The target is arsenate reductase.

Target sequence: MSEITIWHNPRCAKSRQTLELLRARGIEPKIVEYLKARPSVEQLRDAAKKLSARPADMMRKKEPAWRERDLNNAESDDDLFEAMFHEPVLIERPIVFRGDTAVIGRPPEAVLAII

Starting antibody Fv, with heavy (H:) and light (L:) chains each numbered sequentially: VH: EVQLVESGGGLVQPGGSLRLSCAASGFTLSKYYMNWVRQAPGKGLEWVGEIQNERQLDYTHYAESVKGRFTISRDDSKNSLYLQMNSLKTEDTAVYYCAREAQERRSRFHYYTYIDPWGQGTTVTVSS VL: DIVMTQTPLSLSVTPGQPASISCKSSQSLLIYPGHSALNWVLQKPGQSPQRLIYEASNRFSGVPDRFSGSGSGTDFTLKISRVEAEDVGVYYCMQHYQAITFGQGTKLEIK

The structures and binding effects here are all model predictions, and experiments might show something different.

What happens when H:Y59P in CDR-H2 is paired with L:Y32W in CDR-L1?

Prediction: The mutant ranks about level with the starting design, which remains the incumbent. Proline still lies against target L35 and K36 but gives up the tyrosine's hydrogen bond to N9 and its contact with R11. L:W32 leaves target D78 and only grazes E82. The lost contacts do not explain the unchanged rank.

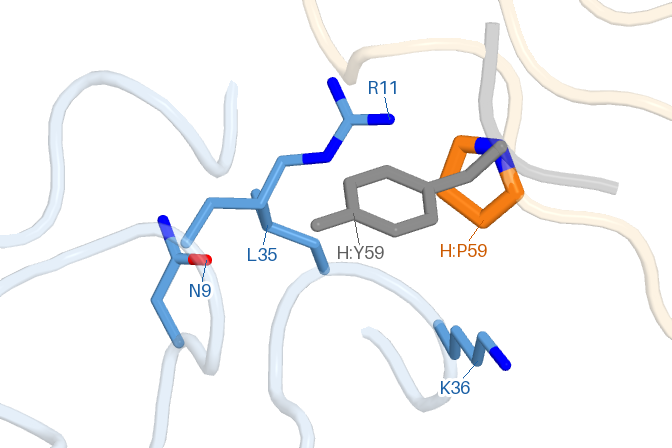
H:Y59P, with the old side chain gray, the new one orange, and target N9, R11, L35 and K36 blue. Throughout, dashed lines are the polar contacts of just the one model drawn; the description keeps to bonds found in a majority of the models.

What about small hydroxyl side chains at the same positions, H:Y59T and L:Y32S?

Prediction: Predicted binding is essentially unchanged, and neither substitution is kept. Threonine, like proline, retains only target L35 and K36. L:S32 trades packing against target D78 for a hydrogen bond to E82, so a loss and a gain may be cancelling.

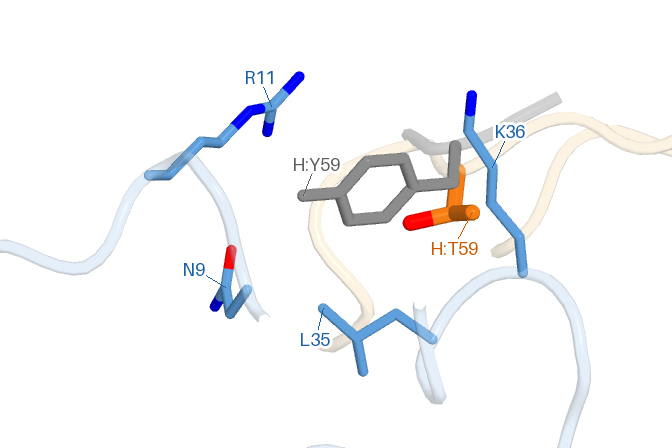
H:Y59T beside target N9, R11, L35 and K36.

Does moving a side-chain branch with L:I31L matter in CDR-L1?

Prediction: The rank hardly moves, so isoleucine stays. Both isomers rest against target F85, with leucine touching V41 in place of E82. This hydrophobic patch seems to accept either shape.

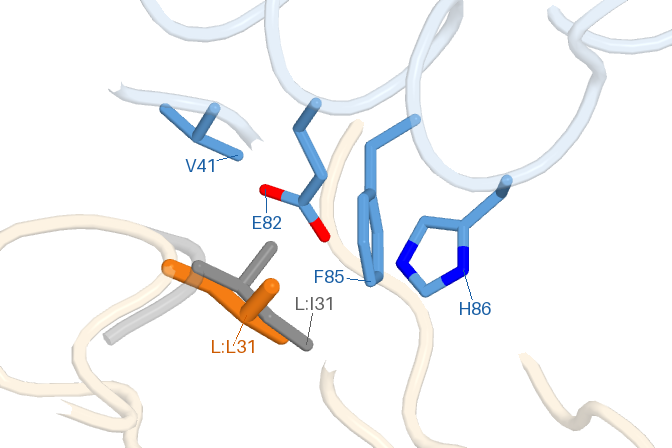
L:I31L among target V41, E82, F85 and H86.

How does CDR-H2 respond to an aromatic ring, H:Q56F?

Prediction: Predicted affinity is lower, and the incumbent stands. Glutamine hydrogen-bonds to target E87 and the backbone of V89, which a phenyl ring cannot do. That loss is a plausible cause, although the mutant cannot be placed reliably on the target.

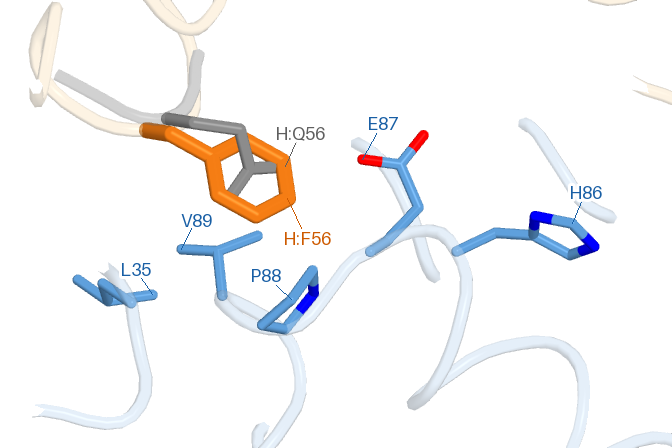
H:Q56F near target L35, E87, P88 and V89.

What does a positive charge do in CDR-H3, through H:H110R?

Prediction: Predicted affinity is about the same, and histidine is retained. Its hydrogen bond to target E82 gives way to arginine salt bridges with D79 and E82. The charges match, but the cost of stripping water from them may offset the attraction.

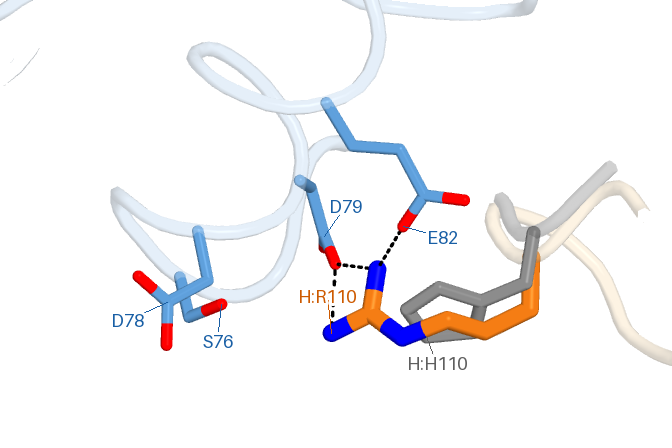
H:H110R with target S76, D78, D79 and E82.

How do H:Q52W in CDR-H2 and H:F109T in CDR-H3 fare together?

Prediction: This mutant ranks far lower and is dropped. In the incumbent, H:Q52 hydrogen-bonds to the backbone of target L35, while H:F109 lies across D70, N73, A74, E75 and D79. The new binding geometry is uncertain, and the pair alone cannot separate added bulk at one site from a lost ring at the other.

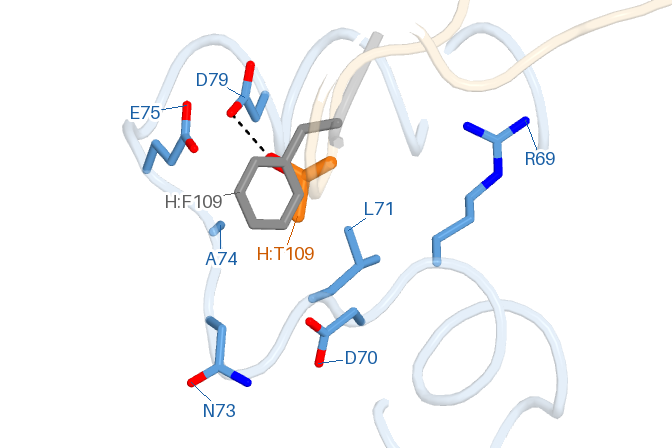
H:F109T with target D70, N73, A74, E75 and D79.

What if two CDR-H3 aromatics become small and polar, with H:F109S and H:Y111N?

Prediction: Modelled binding is reduced, so both rings stay. Besides removing the broad contact surface of H:F109, the mutant replaces a tyrosine that leans on target R69 and bonds to E82 through its backbone. Lost packing is a reasonable guess, but there is no dependable structure to confirm it.

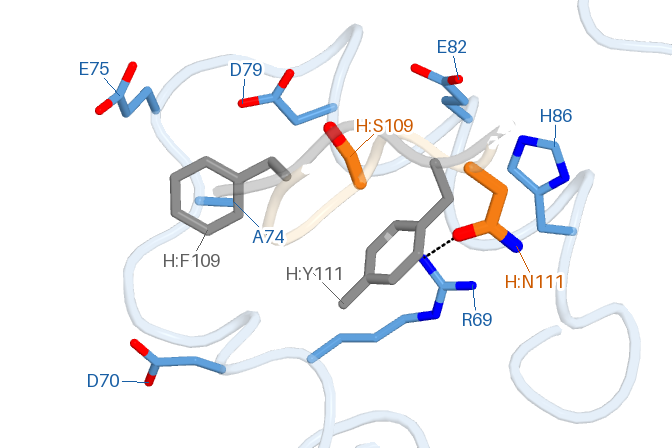
H:F109S and H:Y111N near target R69, D70, E75, D79 and E82.

What is the effect of H:F109P alone?

Prediction: Predicted affinity is much lower, and the substitution is discarded. Proline is unlikely to cover the target surface between D70 and D79 as phenylalanine does, and it may also bend CDR-H3. Its own contacts cannot be assigned with confidence.

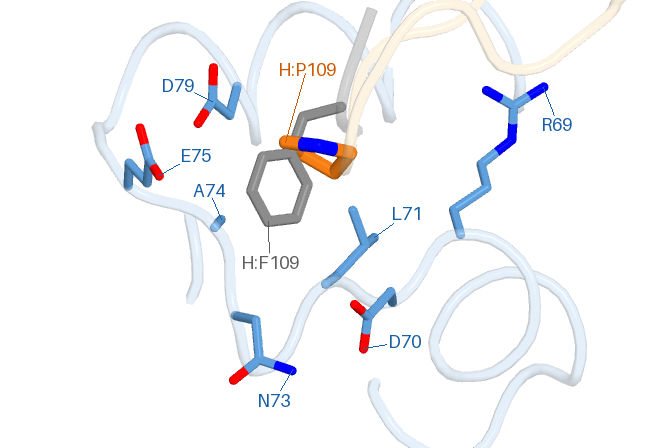
H:F109P beside target D70, N73, A74, E75 and D79.

How does exchanging an amide for a hydrocarbon, H:Q52L, play out in CDR-H2?

Prediction: The mutant ranks far higher and becomes the incumbent. Leucine loses the hydrogen bond to the backbone of target L35 and only brushes L35 and K36, but its neighbours rearrange. H:Q56 releases its bonds to target E87 and V89, takes over the L35 backbone and settles against P88. H:L57 gains contact with target L35, while H:R55 leaves A65. The benefit probably comes from how the whole loop sits.

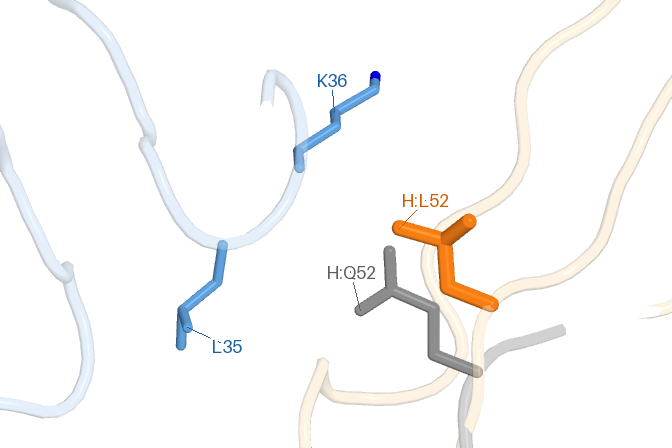
H:Q52L next to target L35 and K36.

What comes of combining L:I31V in CDR-L1 with L:A99Y in CDR-L3?

Prediction: There is no real change in rank, and neither is carried forward. Valine touches target E82 and H86 as well as the F85 that isoleucine contacts, and its loop neighbours reach D78 and D79. Position L:99 makes no lasting contact as either residue. More contacts need not mean higher predicted affinity.

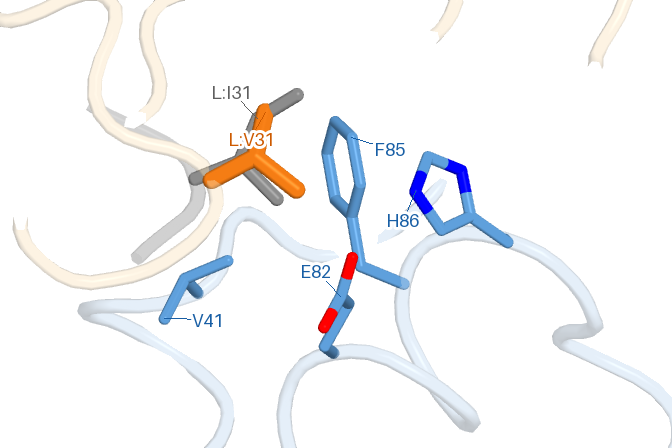
L:I31V among target V41, E82, F85 and H86.

What does L:Y32S do by itself on this incumbent?

Prediction: Predicted binding is improved, and L:Y32S joins H:Q52L in the incumbent. Tyrosine only skims target E82 here, whereas serine hydrogen-bonds to it. L:I31 also gains contact with E82, though H:Y111 loses its backbone bond there. A short hydroxyl appears to suit this carboxylate. Its earlier neutral showing may reflect the accompanying H:Y59T or the absence of H:Q52L.

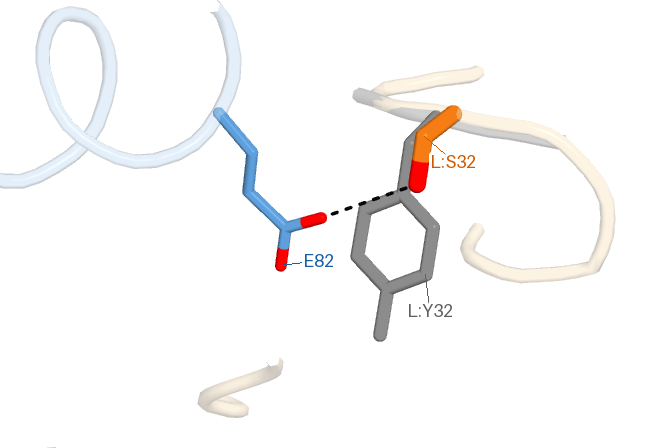
L:Y32S beside target E82.

Where does a mutant with H:Q103S in CDR-H3 and L:L30K in CDR-L1 land?

Prediction: It ranks far lower and is set aside. Glutamine hydrogen-bonds to target R69 and H86, while the shorter serine holds neither. Position L:30 just grazes target V41 before and after. Elsewhere, H:Y33, H:E50 and H:L52 all lose hold of target R38. The contacts point toward H:Q103S, but neither substitution is tested alone.

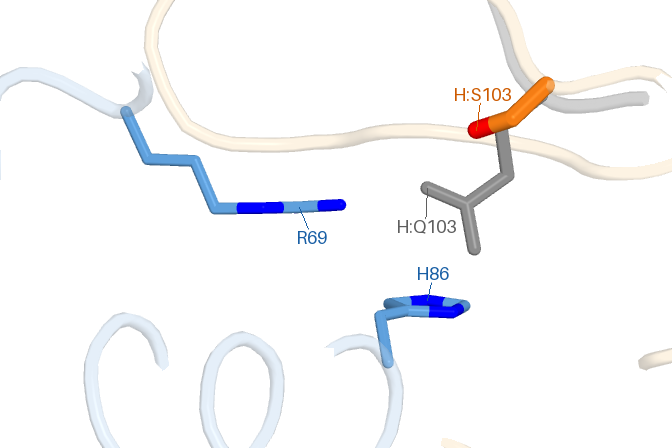
H:Q103S with target R69 and H86.

How does CDR-L3 take L:Y97N?

Prediction: Computed binding is sharply reduced, so tyrosine remains. It nestles against target S40, V41 and F85 and hydrogen-bonds to the V41 backbone. Asparagine makes only glancing contact with them, and several CDR-H2 contacts shift too. The site seems to need the reach and surface of the ring, which a small polar group lacks.

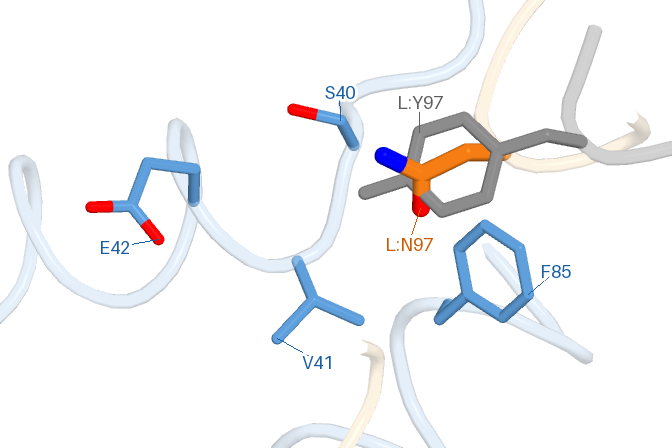
L:Y97N near target S40, V41, E42 and F85.

What happens when H:Y59P returns, this time alone?

Prediction: The mutant ranks much lower, leaving the incumbent in place. H:Y59 now hydrogen-bonds to target E33 and lies against L35 and K36. Proline keeps only K36, and H:L57 slips off target L35. The same substitution is tolerated alongside L:Y32W in the starting design, so either the rearranged loop depends more on tyrosine or that partner masks the cost.

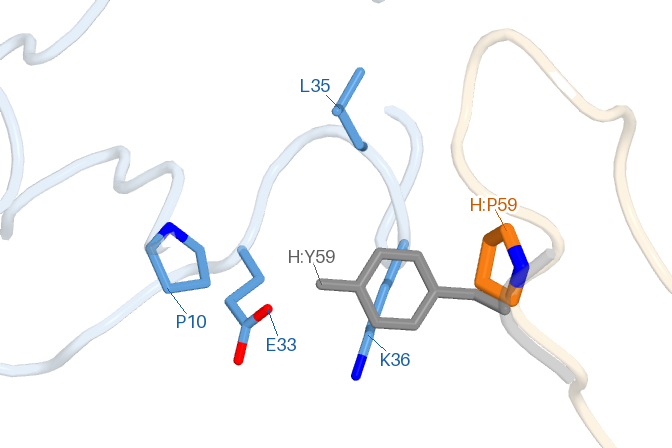
H:Y59P beside target P10, E33, L35 and K36.

And what does H:F109T do without H:Q52W?

Prediction: Predicted affinity is far lower, and phenylalanine is kept. Threonine touches target L71 and A74 and hydrogen-bonds to D79, but abandons D70, N73 and E75. L:Y97 also loses its bond to the target V41 backbone. A new polar contact apparently cannot replace a broad aromatic face, in keeping with the serine and proline mutants.

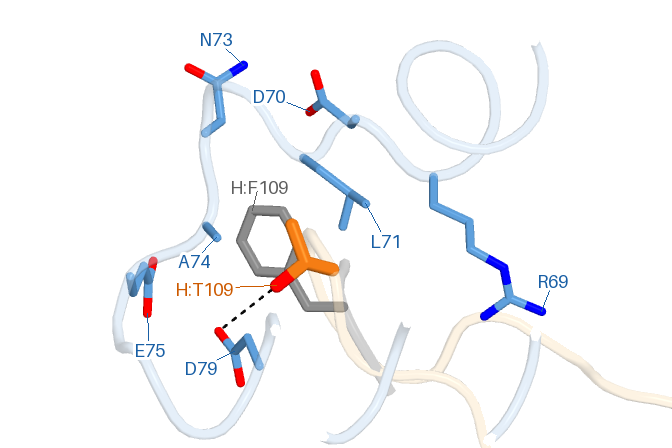
H:F109T among target D70, L71, N73, A74, E75 and D79.

What follows from H:Y33N in CDR-H1 together with L:H96L in CDR-L3?

Prediction: The pair ranks higher, and both enter the incumbent. H:N33 gives up the tyrosine's packing against target R38, and H:E50 and H:L52 lose their salt bridge and contact with it, respectively. L:L96 lightly touches R38, where histidine has no stable contact, and the L:Y97 backbone gains a bond to that arginine. H:Y111 also recovers its backbone bond to target E82. Passing R38 to the light chain may seat the Fv better, though neither substitution can be credited alone.

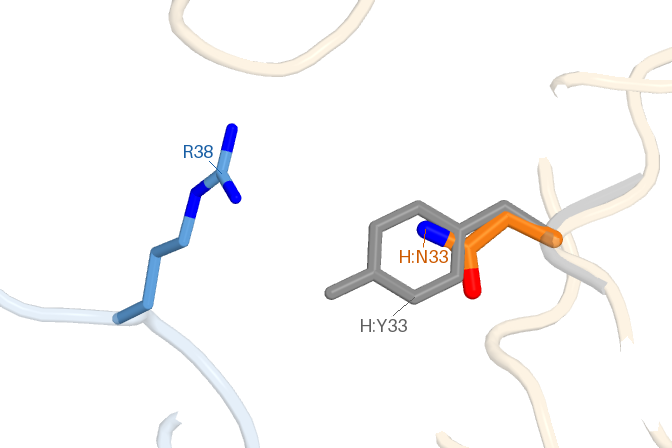
H:Y33N next to target R38.

The best design overall carries H:Y33N, H:Q52L, L:Y32S and L:H96L, and it ranks far higher than the start, with a confidently modelled interface.

Final sequence: VH: EVQLVESGGGLVQPGGSLRLSCAASGFTLSKYNMNWVRQAPGKGLEWVGEILNERQLDYTHYAESVKGRFTISRDDSKNSLYLQMNSLKTEDTAVYYCAREAQERRSRFHYYTYIDPWGQGTTVTVSS VL: DIVMTQTPLSLSVTPGQPASISCKSSQSLLISPGHSALNWVLQKPGQSPQRLIYEASNRFSGVPDRFSGSGSGTDFTLKISRVEAEDVGVYYCMQLYQAITFGQGTKLEIK

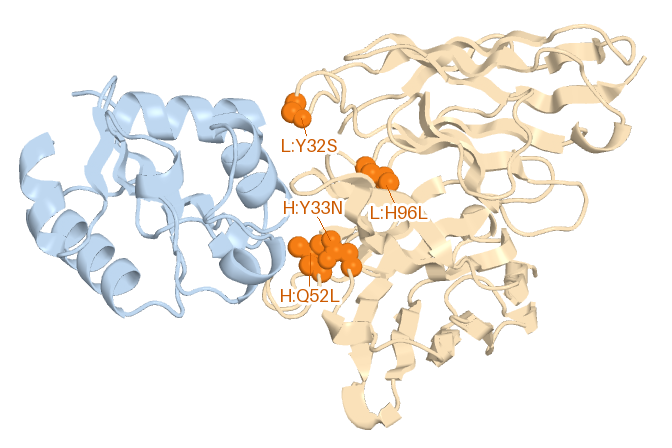
The final complex, with the target pale blue, the binder pale orange and the side chains that differ from the start as orange spheres.

For this target, the predictions favor aromatic side chains at three sites: H:F109 across the target surface from D70 to D79, L:Y97 against target S40 and F85, and H:Y59 over target L35 and K36 with a bond to E33. They favor leucine over glutamine at H:52, apparently for its effect on the surrounding loop, and accept several branched hydrophobic residues at L:31 beside target F85.

Around these, the preferred design places polar groups within reach of their partners: H:Q56 at the target L35 backbone, H:Q103 at target R69 and L:S32 at target E82. H:R55 and H:R108 supply salt bridges to acidic target residues, though neither is varied, and H:N33 and L:L96 are favored as a pair. The predictions argue against shrinking the three aromatics, putting a phenyl ring at H:56, or assuming that an extra salt bridge or hydrogen bond will raise modelled affinity.